Engineer: The target is a GDSL-type esterase/lipase family protein from Enterobacteriaceae: MKWIAKFTGISALIIVAAIYGYSVGKYEIFPYSVMYDLKKKISPSDGKIKRNPIYENKSSLYDTFTSKNDIVMFGDSYMEYGNWGDIFNMEISNRGIAGDDTLGMLARIDQAWKPNPKKVFIMAGINDIDKNIPSSVTIKNINDIALMLNQRGIEVYVNSVVYSGESQKKRNKYVTEINTKLKELSKHSGFTYINLNDVLAPSGVMLKSYSSDDTHLNSEGYKVWRDKLEPYMH

The starting minibinder is: SEEKLRDLQEFIRFVKSVHEAIDSLRKEAKAEAPRSPDAAENAQLLSEAVTELIFLIDPLKDKEEQMKAEIAAQ

This is the structural model for those sequences.
Amino acid sequence: MKWIAKFTGISALIIVAAIYGYSVGKYEIFPYSVMYDLKKKISPSDGKIKRNPIYENKSSLYDTFTSKNDIVMFGDSYMEYGNWGDIFNMEISNRGIAGDDTLGMLARIDQAWKPNPKKVFIMAGINDIDKNIPSSVTIKNINDIALMLNQRGIEVYVNSVVYSGESQKKRNKYVTEINTKLKELSKHSGFTYINLNDVLAPSGVMLKSYSSDDTHLNSEGYKVWRDKLEPYMH
Amino acid sequence: SEEKLRDLQEFIRFVKSVHEAIDSLRKEAKAEAPRSPDAAENAQLLSEAVTELIFLIDPLKDKEEQMKAEIAAQ
């Protein structure tokens, strides 16, 4: 019988906790993700997303009615507004909710696995920016979503947050922060990073040909997205 | 001080080396996961550990840049 260190994972987490505690104490590192989660629990109005009736109605539909499909599109308005079945000529479960953020997506993560998919595609983060959720929290939430899906044997694909166009370009500093870390995490985490911005926003600002409101994609933008996803869809 | 900056830079290098070691263990556990539930659980926990180290490196690098700027301003 070969020796296997059953506690390697637990031991690693203990070591990381010690390094983290030393970093906080010695270098006064702010533990953003931990403090944000704690602040949310103590002061529900801070970091808590007020849910509107459209969110509640859409979420209840996803909870109530589920078909089995191999592919789930999970996210915000970018996911909800895609007519994915027509785009790919496939049966695809849409789990997008306009205006949703990564906290709201965590709260309904079971809607992503209820169709028993082989693959889940994620798009999230732009609404987190608009709600002033720290980039570190957004990134951690996306990674946590991917880990929870991986635990169920699901292949996870994370799309870059799309850079906004000129009238919304103030977001783009935070889009860069999120995307840089998501790309880095993909080398070590259980998701594939898909960069949309090399075509949609080659200069770091979404080209006008892809959107009429500098945020949401028109059909030309969805064609770019289709082409980027195509290698993974079959 | 420059001494404190060098200590932080050495600590960052240490954290990165721990990150690389844990990531190597994660890859081994993931390779064994199809054949072992214990290996699958270890792979998940090691991935969480790698993630936390990645989240830590950024604040440490920001502190390094802050210290560099403070020294340059003197």

How does it sit?

Analyst: All structures and binding effects here are computed predictions, not measurements. The binder has two helices. In the first, Phe11 lies against target Tyr22 and Tyr27, and Val18 against target Ile19. The second follows the target's greasy stretch from Ala5 to Ile29, while its Ile54, Phe55 and Asp58 reach another patch around target Lys140, Lys181 and His188. This design is our first template.

Engineer: What do D7N, L25V and L53R do?

Analyst: The mutant comes out far behind in the prediction, with no reliable placement on the target. Binder Leu53 normally rests on target Val16 and Ile19, a probably hostile setting for charged arginine, though the other replacements may contribute.

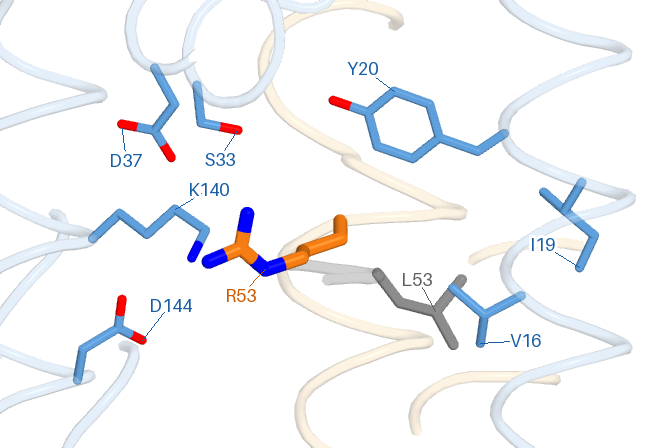
L53R overlaid on the template's pose near target Val16 and Ile19, with the old side chain gray, the new one orange and target residues blue. Here and below, any dashes link polar atoms that lie close in one sampled model; a bond that most other predictions lack is treated as absent in the text.

Engineer: And D23H, F55E and M67W?

Analyst: That mutant falls behind. Binder position 23 loses its hydrogen bond to target His188, and Glu55 keeps target Lys140 but loses Ile139. The binder's new Trp67 meets target Tyr27, apparently without making up the difference.

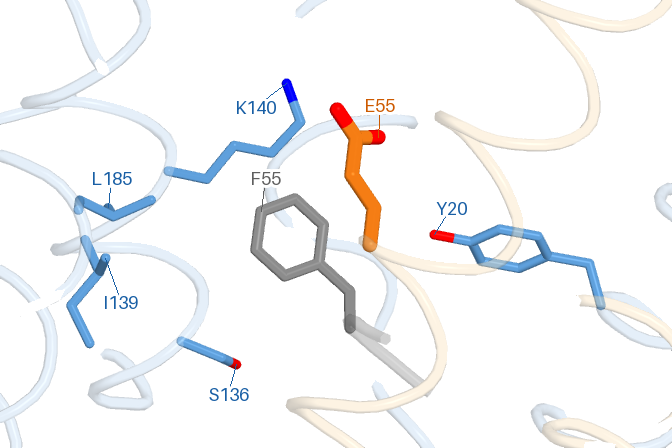
F55E beside target Ile139 and Lys140.

Engineer: What about F11N, I54Q and K63I?

Analyst: The prediction puts it far behind, without a dependable pose. Binder Phe11 and Lys63 contacted target Tyr27, and Ile54 lay against target Lys181, Leu185 and His188. Turning hydrophobic side chains into polar amides plausibly undermines both patches.

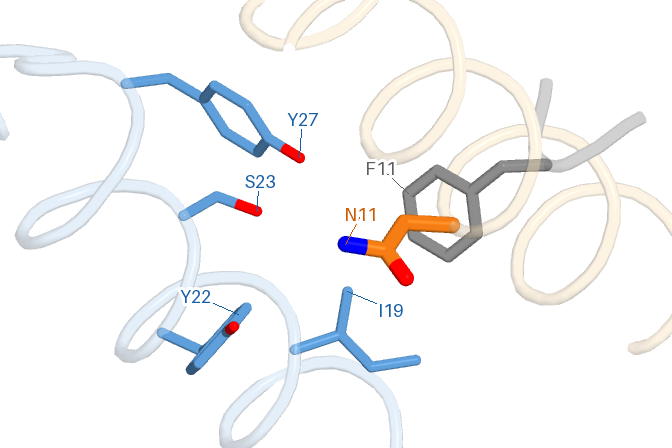
F11N near target Tyr22 and Tyr27.

Engineer: How do F11A, K30W and D58W fare?

Analyst: They come out about level, so the template stays. Binder Trp58 trades a salt bridge with target Lys181 for packing against Ile139, Lys181, Glu184 and Leu185, while the binder's small Ala11 loses target Tyr22. A gain and a loss may cancel. Binder Trp30 finds no lasting contact.

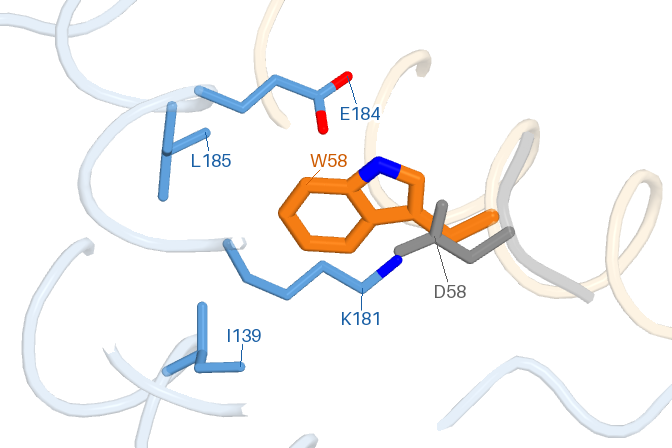
D58W among target Ile139, Lys181, Glu184 and Leu185.

Engineer: What happens with D7I, L53Y and L60I?

Analyst: This mutant lands far behind, and its position is uncertain. Tyrosine may be too bulky or polar for binder Leu53's place against target Val16 and Ile19. That fits the arginine result, although both mutants also replace binder Asp7.

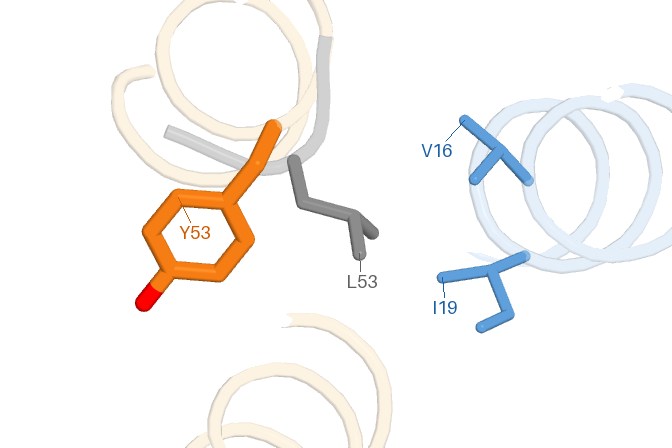
L53Y overlaid on the template's pose, with target Val16 and Ile19.

Engineer: And L45W with P59E?

Analyst: It is roughly a tie, and neither is kept. Binder Trp45 adds target Ile10 to leucine's contacts with Gly9 and Leu13, and binder Glu59 hydrogen-bonds to target Tyr20. Packing lost elsewhere, including binder Leu53 against target Ile19, may offset this.

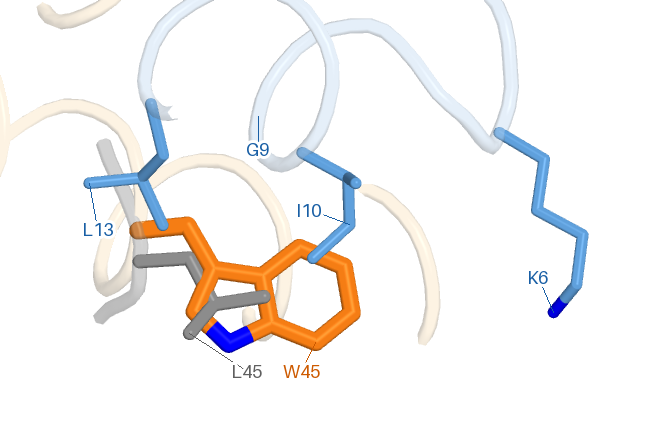
L45W beside target Gly9, Ile10 and Leu13.

Engineer: What comes of L25Q, R26K and D58F?

Analyst: The mutant comes out far ahead in the prediction and becomes the template. Binder Phe58 gives up the salt bridge to nestle against target Tyr32, Lys181, Glu184 and Leu185. Lysine and glutamate have hydrocarbon stems that can support a ring, so this is a plausible source of the gain. Binder Gln25 and Lys26 only graze target Thr8 and His188, respectively, but their effects aren't separated.

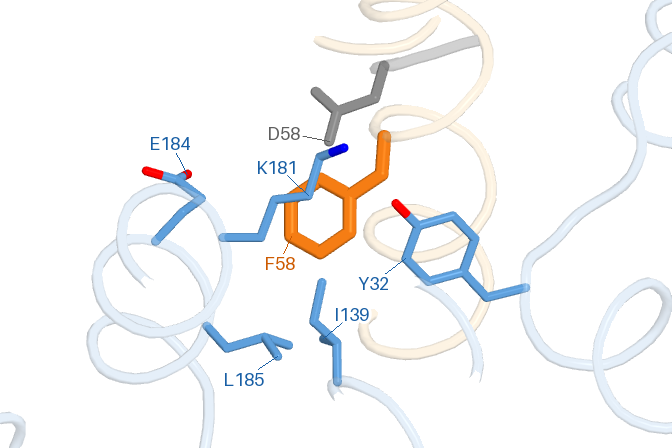
D58F among target Tyr32, Lys181, Glu184 and Leu185.

Engineer: How about V18D, D23F and D38N?

Analyst: They leave it far behind, with no trustworthy pose. Binder Val18 sat against target Ile19, where burying aspartate is probably costly. The replaced binder aspartates, near target His188 and Lys2, could matter too.

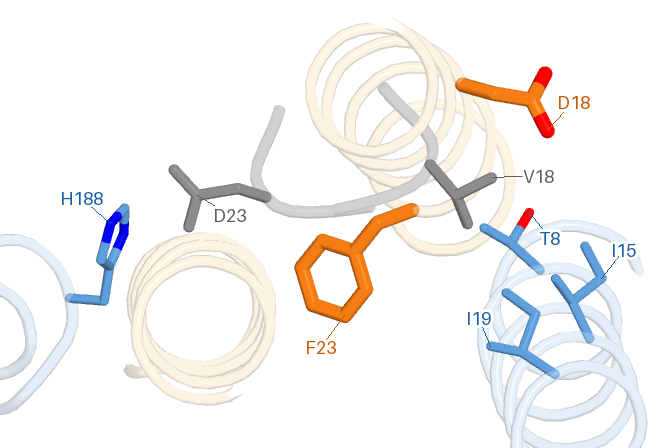
V18D and D23F overlaid on the template's pose, near target Ile19 and His188.

Engineer: And D23L with F55I?

Analyst: That pair comes out behind. In this template, binder Phe55 touches target Tyr32, Lys140, Asn143 and Leu185, and their backbones share a hydrogen bond at Tyr32. Isoleucine retains only Lys140. Binder position 23 just brushes target His188 either way, so the missing ring seems the likelier cause.

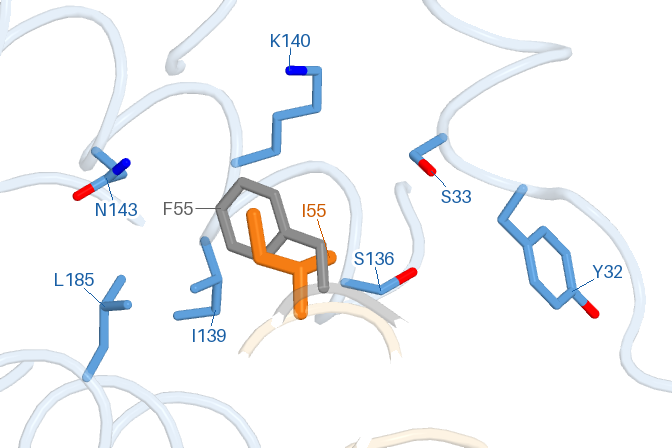
F55I near target Tyr32, Lys140, Asn143 and Leu185.

Engineer: What do Q25L, F58D and K61E give?

Analyst: The prediction places this mutant behind. Binder Asp58 and Glu61 both form salt bridges with target Lys181, but the ring's broad packing disappears, as does binder Phe55's backbone bond. Binder position 25 stays marginal. This suggests that covering the patch matters more than pairing its charge.

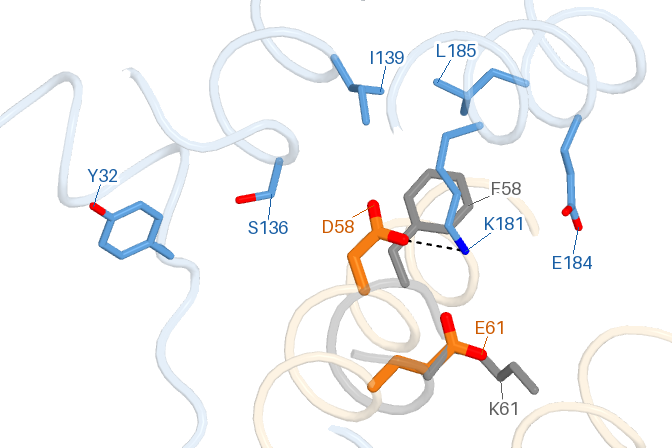
F58D and K61E near target Tyr32, Ser136 and Lys181.

Engineer: What about A21L, D23E and S47Q?

Analyst: These put the mutant far ahead, making it the template. Binder Ser47 had no stable partner, whereas the longer glutamine reaches target Leu147 and hydrogen-bonds to the His188 backbone. That may explain the gain, since binder Leu21 stays off the target and Glu23 merely skims it, but no replacement is isolated.

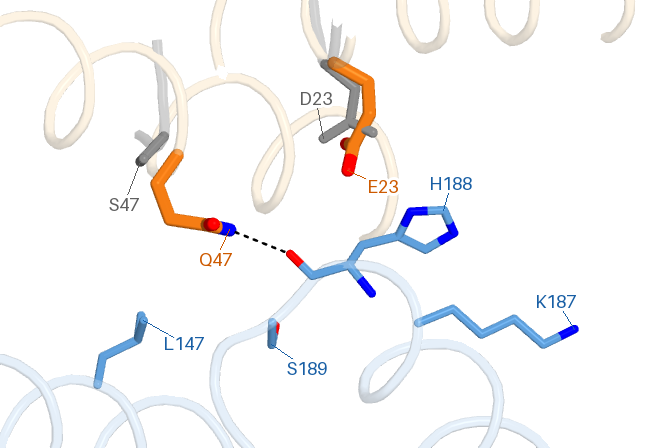
S47Q and D23E beside target Leu147, Lys187 and His188.

Engineer: And K16E with I54V?

Analyst: It comes out ahead, and both join the template. Binder position 16 has no lasting contact before or after. Binder Val54 keeps target His188 but loses Leu185, while binder Asn42 gains a hydrogen bond to target Thr8. The contacts don't clearly explain the improvement.

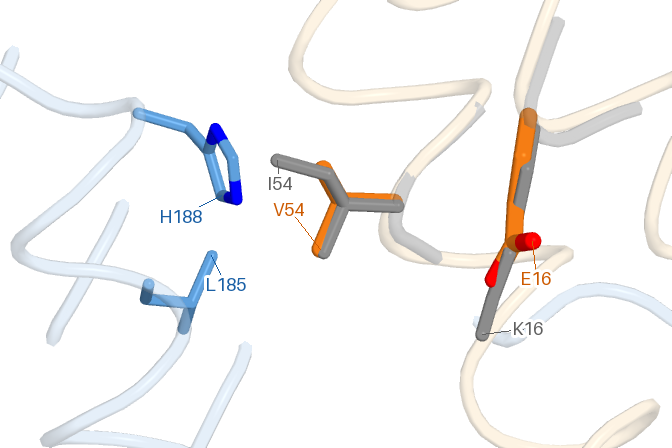
I54V and K16E, with target Leu185 and His188.

Engineer: How do K26R, N42Q and E52R do?

Analyst: The mutant drops far behind. Binder Glu52 hydrogen-bonded to target Tyr20 and Ser33, and arginine loses those bonds. Binder Gln42 keeps asparagine's bond to target Gly9 but not those to Ala5 and Thr8. Binder Arg26 loses lysine's bond to the target His188 backbone. These polar sites probably depend on side-chain length and geometry.

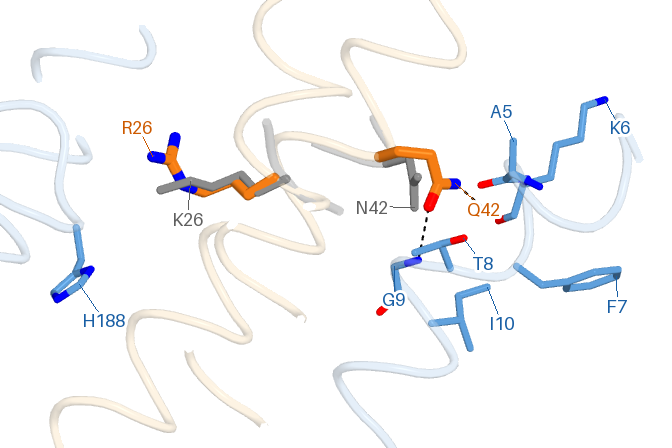
N42Q and K26R near target Ala5, Thr8, Gly9 and His188.

Engineer: What of F11T and V50T?

Analyst: Together they come out far behind. Binder Phe11 spanned target Ile19, Tyr22, Ser23 and Tyr27; threonine reaches only Tyr27, albeit with a hydrogen bond. Binder position 50 remains peripheral, though Gln47 loses its bond to target His188. The ring probably matters, and Trp58 may have masked its loss in the F11A mutant.

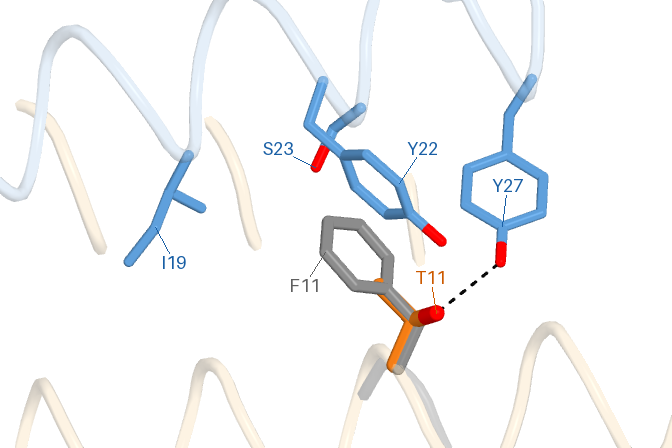
F11T beside target Ile19, Tyr22, Ser23 and Tyr27.

Engineer: And L45E, L60V and K63M?

Analyst: This one is behind in the prediction. Binder Glu45 still meets target Gly9 and Leu13, and binder Val60 and Met63 still meet target Ile29. The unchanged partners explain little, though a charge on that nonpolar surface may be unfavorable.

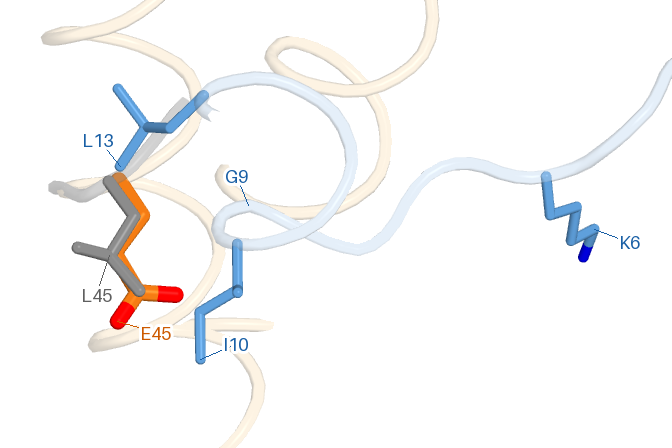
L45E near target Gly9 and Leu13.

Engineer: Which design is best overall?

Analyst: The template carrying K16E, A21L, D23E, L25Q, R26K, S47Q, I54V and D58F, which is far ahead of the start and has a confidently predicted interface: SEEKLRDLQEFIRFVESVHELIESQKKEAKAEAPRSPDAAENAQLLQEAVTELVFLIFPLKDKEEQMKAEIAAQ

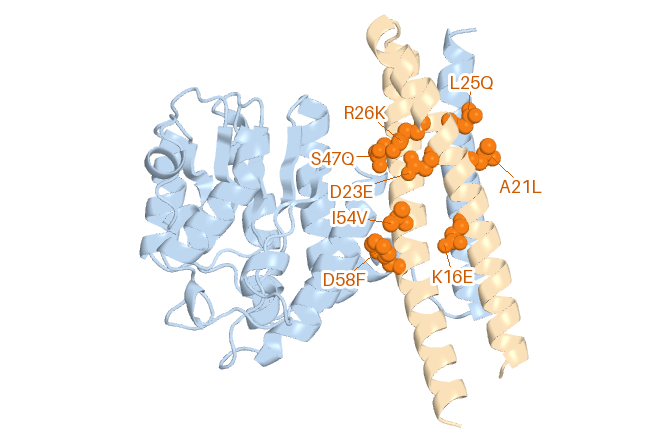
The final complex, with the target pale blue, the binder pale orange and side chains that differ from the start as orange spheres.

Engineer: So what does this target want from a binder?

Analyst: Replacements came in groups, so each preference is an inference. The predictions favor aromatic rings at binder positions 11, 55 and 58, the first against target Tyr22 and Tyr27, the others around Tyr32 and Leu185. They favor nonpolar binder residues at 18, 45 and 53 along the target's greasy helix, with valine sufficient at 54.

For hydrogen bonds, they favor binder Asn42 near target Ala5 and Gly9, Glu52 facing target Tyr20 and Ser33, and Gln47 and Lys26 reaching the target His188 backbone. They disfavor putting charges on the greasy helix, crowding position 53, reversing the charge at 52, or trading those rings for smaller side chains, even to gain a salt bridge.